# Designing a minibinder for ribosomal protein uL11

The target is large ribosomal subunit protein uL11.

Target sequence: MAKKIQAYIKLQVPAQSANPSPPVGPALGQHGVNIMEFCKAFNAQTQNIEKDLPIPVVITVYNDKSFTFIMKTPPAAVLLKKAAGIAKGSGRPNTEKVGTVTREQLEEIAKTKAPDLTAADMDAAVRTIAGSARSMGLNVEGVE

Starting binder sequence: SIEKAVKDFKRAFEKVKNVSPEEKEKFEKMLKNAKNQEDLYNIGNMLIAYFYEYVKETGEPEEVYEEMIEMLKEYKLDRGVEEAKEYKEYLKSR

Every structure and binding outcome here comes from computation rather than experiment.

## Candidate 1

Problem: Do the binder mutations E53H and E83H improve the modelled fit with the target?

Solution: Yes, predicted binding improves, and this candidate becomes the incumbent. His53, in binder helix 3, keeps the glutamate's hydrogen bond to target Ser21 and its packing against Ser21 and Pro22. His83, in helix 5, still meets target Asn34. Binder Tyr41 adds a hydrogen bond to the backbone of target Gly32. Shedding negative charge may help, but the contacts do not single out either mutation.

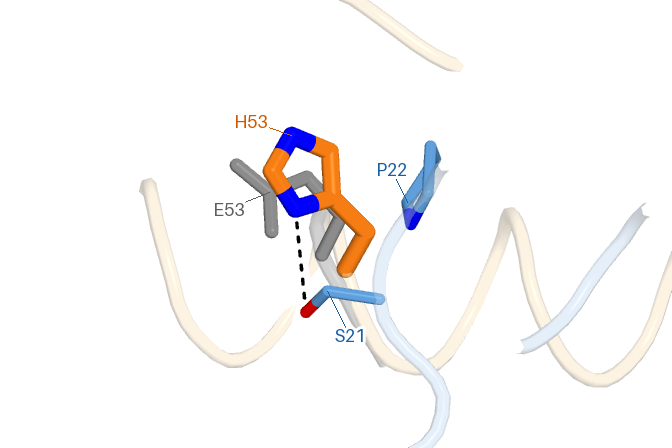
E53H is shown with the old side chain in gray, the new one in orange, and target Ser21 and Pro22 in blue. The close-ups each come from a single predicted structure, whose polar contacts are dashed; the text follows the consensus of the predictions, so the two can differ.

## Candidate 2

Problem: Is any binding penalty or bonus expected from M46K, A49E and Y50M?

Solution: A large penalty is predicted, with no reliable placement on the target. In the incumbent, these helix 3 residues all touch target Pro26, with Ala49 also against Gly25. Putting charges onto this largely nonpolar patch is a plausible cause.

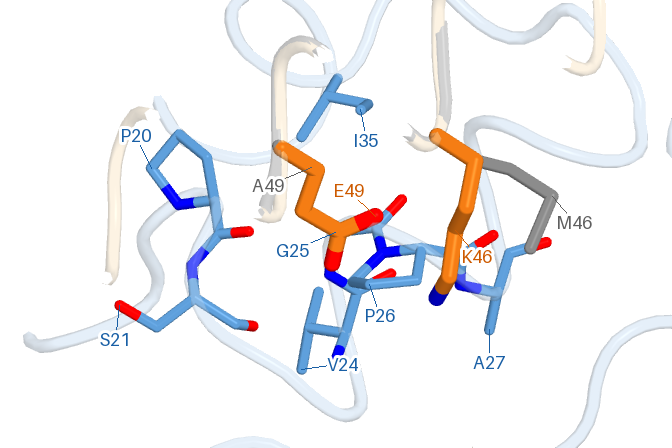
A49E and M46K are overlaid on the incumbent's pose near target Gly25 and Pro26.

## Candidate 3

Problem: What do M46F, Y52K and Y87F do to affinity for the target?

Solution: They sharply lower predicted affinity, and the binding mode becomes uncertain. The incumbent's Met46 lies against target Pro26, Gly29 and Gln30, while its Tyr52 and Tyr87 share target Pro20. A rigid ring at 46 or a charge at 52 could spoil this packing, but the effects cannot be separated.

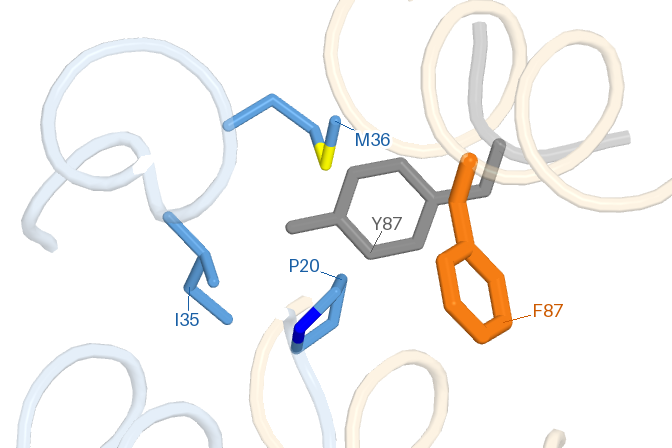
Y87F appears beside target Pro20, Ile35 and Met36.

## Candidate 4

Problem: What is the expected binding outcome of N42K, H83N and Y87I?

Solution: Binding is expected to improve, so all three mutations carry forward. In helix 3, Lys42 gives up the asparagine's hydrogen bonds to the target backbone but extends its packing from Gln30 to His31. In helix 5, Asn83 only grazes target Asn34, and Ile87 keeps target Pro20 and Met36 while losing Ile35. New packing by binder Lys26 on target Gln30, and binder Tyr52 on target Ser21, may offset the losses.

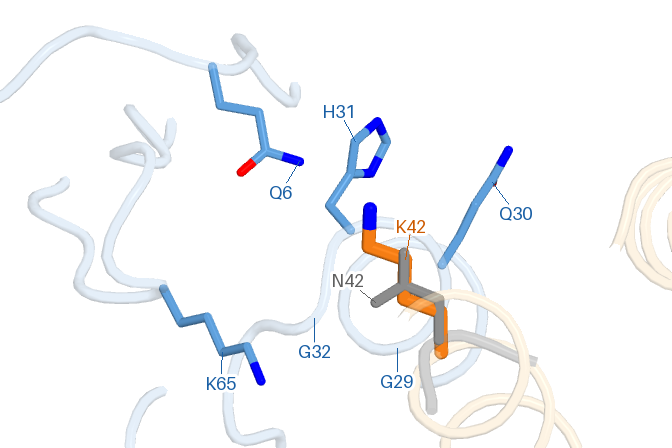
N42K is shown with target Gln30, His31, Gly32 and Lys65.

## Candidate 5

Problem: Would a variant with E23R, K26R, A49K and K56M be preferred over the incumbent?

Solution: No, the incumbent is predicted to bind far better, and the variant finds no convincing pose. Beforehand, binder Glu23 and Lys26 in helix 2 touch target Pro22 and Gln30, respectively, while Lys56 hardly reaches target Asn19. A49K is a natural suspect because it puts a long, charged side chain where a methyl group meets target Gly25 and Pro26.

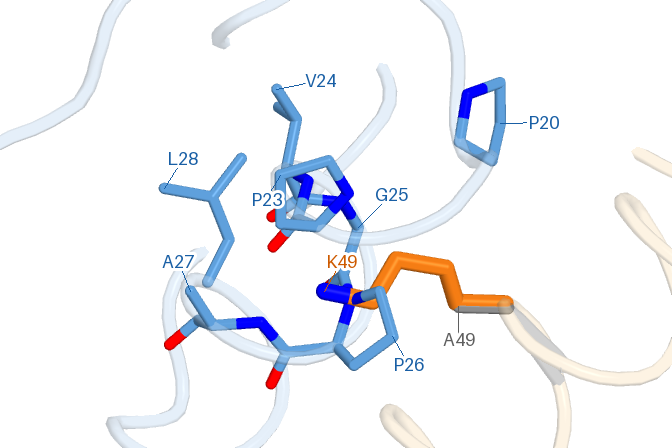
A49K is overlaid on the incumbent's pose beside target Val24, Gly25 and Pro26.

## Candidate 6

Problem: True or false: a variant with K26Q, M46I, A49I and Y50G would outperform the incumbent?

Solution: False, it is predicted to bind far worse, and no dependable complex emerges. All three helix 3 residues around target Pro26 change again, this time without adding charge there. Branched isoleucines may crowd the site, while glycine removes the ring covering target Pro22 and may loosen the helix.

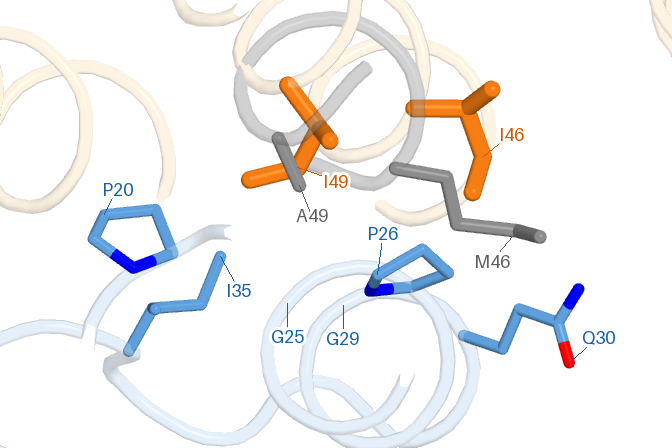
A49I and M46I are drawn with target Gly25, Pro26, Gly29 and Gln30.

## Candidate 7

Problem: Do E38Y, Y50L and I87L improve complementarity with the target?

Solution: No, predicted binding worsens. Binder Tyr38 trades a salt bridge with target Lys65 for packing there and a hydrogen bond to target Gln6. Leu87 keeps the partners of Ile87. Leu50 still touches target Pro26 but loses Pro22, suggesting that tyrosine's broad ring is better at spanning both prolines.

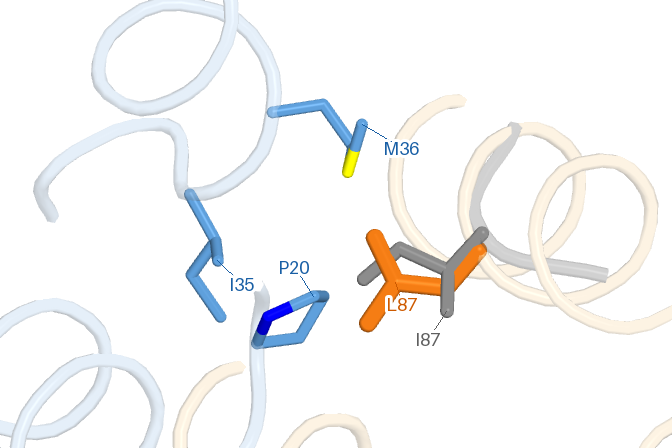
I87L appears with target Pro20, Ile35 and Met36.

## Candidate 8

Problem: Is there any binding penalty or bonus from Y41N and E86N?

Solution: There is a predicted penalty. Binder Tyr41 rests on target Gly32, whereas Asn41 makes no lasting contact. Binder Asn86 stays against target Met36 and exchanges a salt bridge with target Lys40 for a hydrogen bond to Asn34. Glycine leaves backbone exposed for a ring to cover, so losing that cover may be the cost.

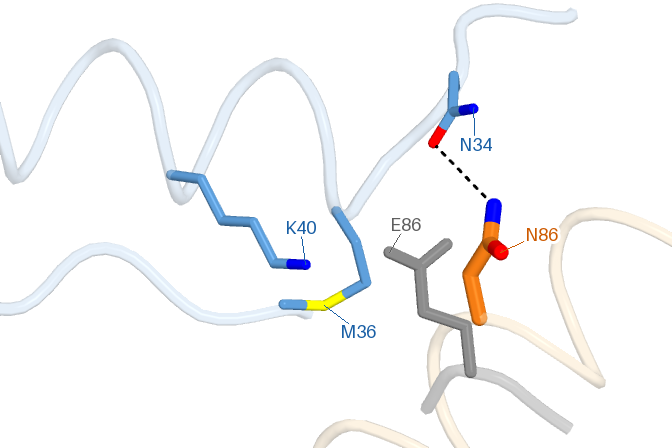
E86N is shown beside target Asn34, Met36 and Lys40.

## Candidate 9

Problem: What happens to affinity with E23M and K42R?

Solution: Predicted affinity falls. Both positions keep their packing partners, but binder Arg42 sits near the positive charge of target Lys65. Repulsion is only a tentative explanation, since the lysine it replaces is positive too. Binder Lys26 and His53 also lose their packing on target Gln30 and Ser21, respectively.

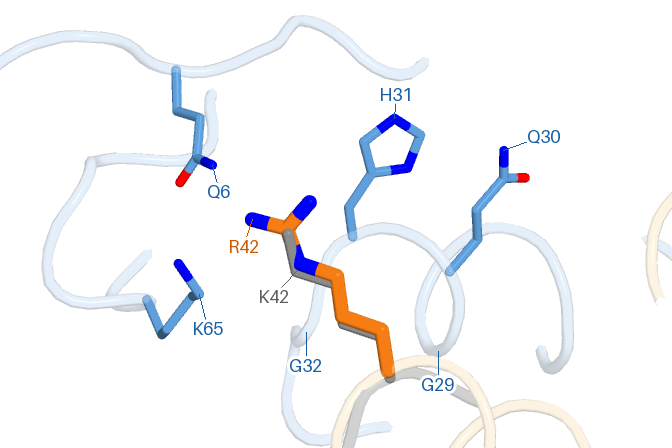
K42R is drawn with target Gln30, His31 and Lys65.

## Candidate 10

Problem: What binding outcome should we expect from N45S and M46L?

Solution: Binding is expected to diminish. Ser45 preserves the asparagine's contact with target Gly29, but Leu46 loses that glycine and retains only target Pro26 and Gln30. Binder Tyr50, Tyr52 and His53 also lose some packing. Methionine's longer, unbranched chain may help seat this whole stretch of helix 3.

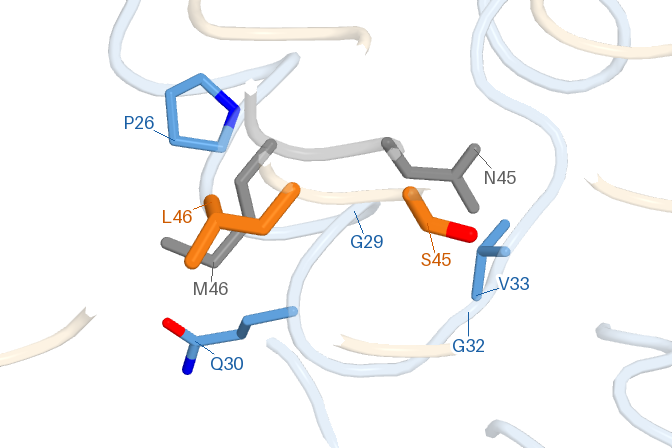
M46L and N45S appear near target Pro26, Gly29 and Gln30.

## Candidate 11

Problem: Would a variant carrying Y50D, K56F and E86M engage the target better than the incumbent?

Solution: No, the predictions strongly favor the incumbent and cannot place the variant reliably. Met86 cannot form the glutamate's salt bridge with target Lys40, and binder position 56 has little contact to lose. The likelier problem is Asp50, a short, charged replacement for the ring against target Pro22 and Pro26.

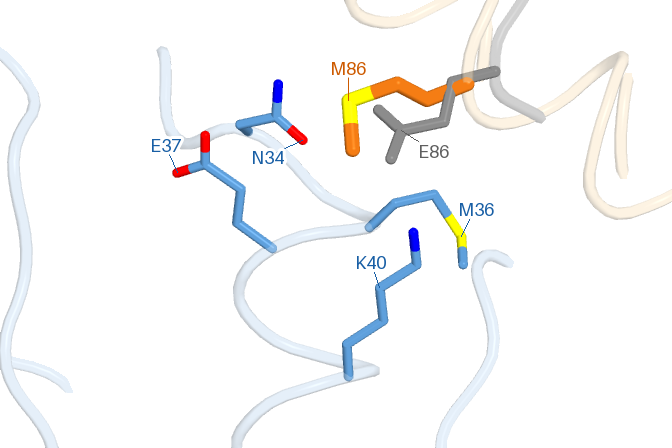
E86M is shown with target Asn34, Met36, Glu37 and Lys40.

## Candidate 12

Problem: True or false: a variant with Y41F, N83H and Y90F would outperform the incumbent?

Solution: True, it is predicted to bind better and becomes the incumbent. Phe41 still covers target Gly32, suggesting that the hydroxyl is dispensable. His83 restores packing on target Asn34, and Phe90 adds target Asn19 to its contacts with Pro20 and Met36. Binder Glu86 swaps its salt bridge with target Lys40 for a hydrogen bond to Asn34. Any of these changes could contribute.

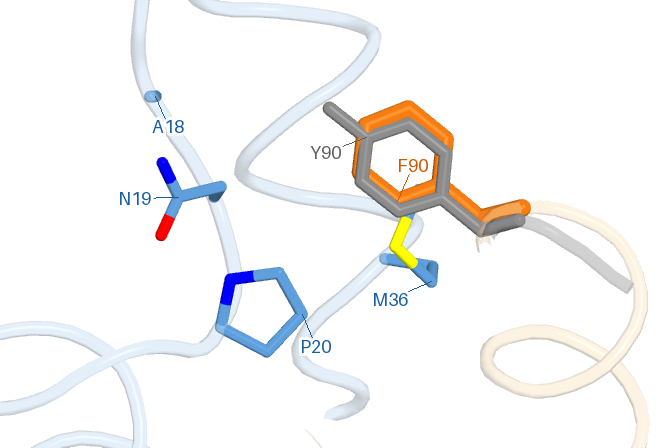
Y90F is drawn beside target Asn19, Pro20 and Met36.

## Candidate 13

Problem: Do E23Q and Y50N improve the fit at the interface?

Solution: No, predicted binding becomes much worse. Binder residue 23 shifts from target Pro22 to Pro26, and Asn50 only brushes the prolines that tyrosine covers. Binder Met46 also loses target Gly29. Aromatic rings pack well against proline, which may explain why a small amide is a poor substitute.

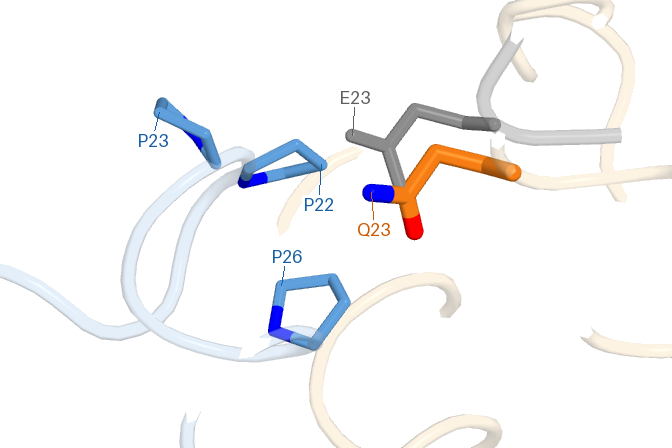
E23Q appears with target Pro22, Pro23 and Pro26.

## Candidate 14

Problem: Do E23A, K26S and Y52Q bring any binding penalty or bonus?

Solution: They bring a large predicted penalty and leave the pose unresolved. The helix 2 mutations shorten side chains that touch target Pro22 and Gln30. Y52Q removes a ring lying along the target loop at Asn19, Pro20 and Ser21. Together they probably strip away too much packing surface.

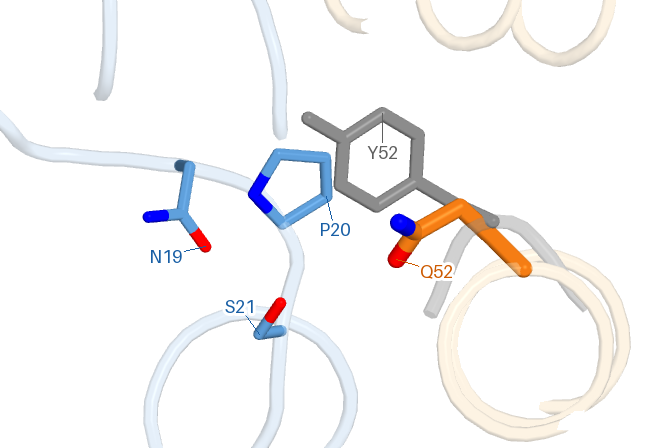
Y52Q is shown beside target Asn19, Pro20 and Ser21.

## Candidate 15

Problem: What do S1G and E86M do to affinity?

Solution: They leave predicted affinity about the same, so the incumbent stays. Binder position 1 has no stable target contact either way. Met86 keeps target Met36 but loses the hydrogen bond to Asn34, while binder Asn45 gains one to the backbone of target Val33. A charge at 86 therefore seems unnecessary.

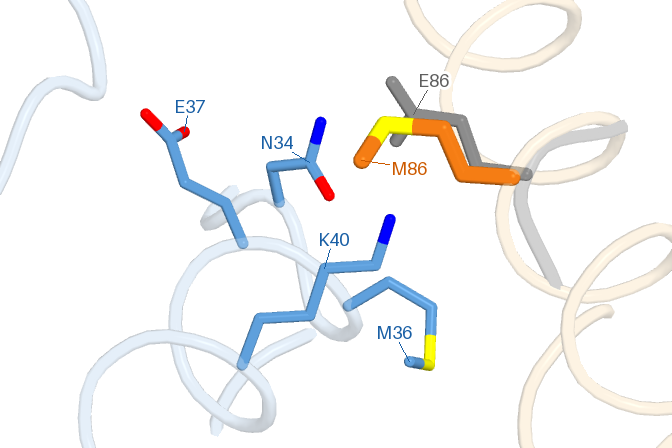
E86M is drawn near target Asn34, Met36 and Lys40.

## Candidate 16

Problem: What is the expected outcome of E38A, M46R, A49L and Y50I?

Solution: Much weaker binding is expected, with no trustworthy pose. E38A removes the salt bridge partner of target Lys65, and the other mutations rebuild the surface facing target Pro26. Charge at 46, bulk at 49 and the missing ring at 50 could each hurt.

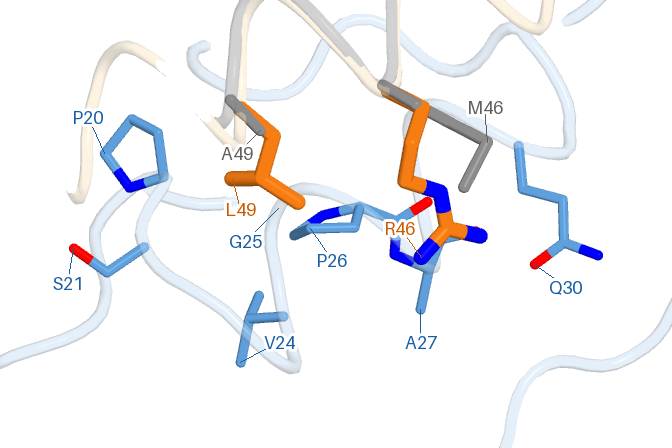
A49L and M46R are overlaid on the incumbent's pose near target Gly25, Pro26 and Gln30.

## Candidate 17

Problem: Would a variant with K42Y, Y52L, E86L and F90R be preferred over the incumbent?

Solution: No, it is predicted to bind far worse, and its position on the target is uncertain. The incumbent's Lys42 touches target Gln30 and His31, and its Glu86 meets target Asn34 and Met36. Binder Tyr52 and Phe90 both cover target Asn19 and Pro20, so removing both rings while adding a charge is a plausible cause.

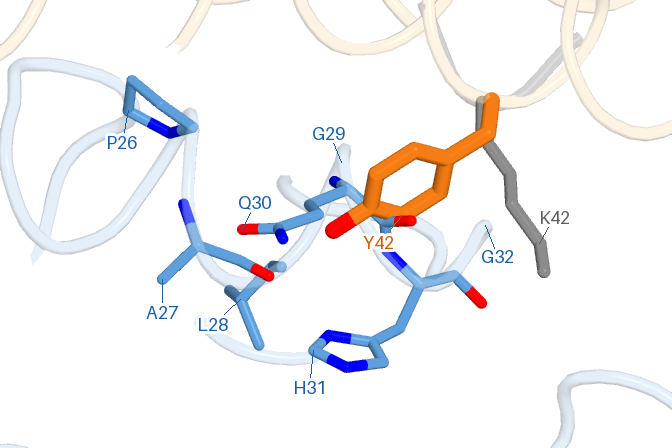
K42Y is overlaid on the incumbent's pose beside target Gln30, His31 and Gly32.

## Candidate 18

Problem: True or false: a variant with S1G, K42P, G80A and E86M would outperform the incumbent?

Solution: True, predicted binding improves, and all four mutations are kept. S1G and E86M together are about neutral in candidate 15, which points to K42P, G80A or both. Pro42 keeps target Gln30, loses His31 and removes a positive charge near target Lys65. Ala80, like the glycine, makes no steady target contact but may stabilize helix 5. Binder Asn45 gains hydrogen bonds to the backbone of target Gly29 and Val33, and binder Ile48 reaches target Ile35, although the salt bridge to target Lys65 disappears.

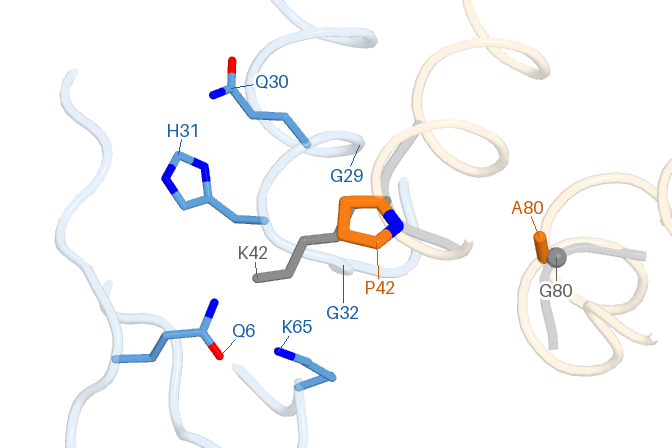
K42P and G80A appear with target Gln30, His31, Gly32 and Lys65.

## The final design

Candidate 18 is the overall best, with a confidently modelled interface and far better predicted binding than the start. It carries S1G, Y41F, N42P, E53H, G80A, E83H, E86M, Y87I and Y90F.

Final binder sequence: GIEKAVKDFKRAFEKVKNVSPEEKEKFEKMLKNAKNQEDLFPIGNMLIAYFYHYVKETGEPEEVYEEMIEMLKEYKLDRAVEHAKMIKEFLKSR

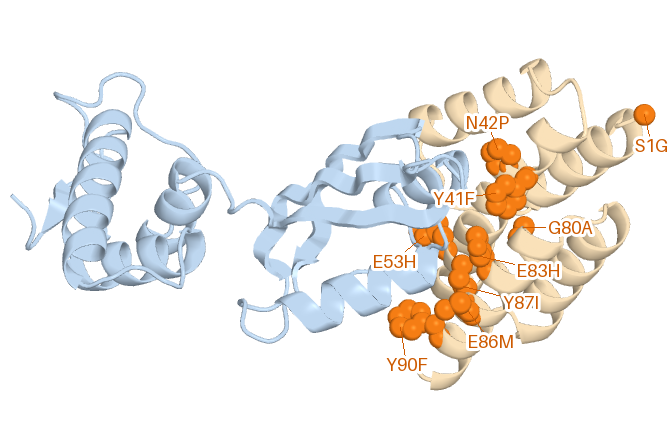
The final complex shows the target in pale blue and the binder in pale orange, with side chains that differ from the start as orange spheres.

## What this target wants from a binder

The predictions favor close, mostly uncharged packing over the target's prolines and glycines from Pro20 to Gly32. Binder helix 3 supplies flexible Met46, small Ala49 and aromatic Tyr50 around target Pro26, plus aromatic Tyr52 beside target Pro20. Every candidate that alters one of these fares worse, although none is mutated alone.

Around that core, the favored binder has a ring at 41, an asparagine at 45 that bonds to the target backbone, and histidines at 53 and 83. Its nonpolar Met86, Ile87 and Phe90 gather around target Met36. Positions 42 and 86 accept quite different side chains, and neither starting salt bridge appears essential.

The predictions argue against charge or branching at binder position 46, extra bulk at 49, and giving up the rings at 41, 50 or 52.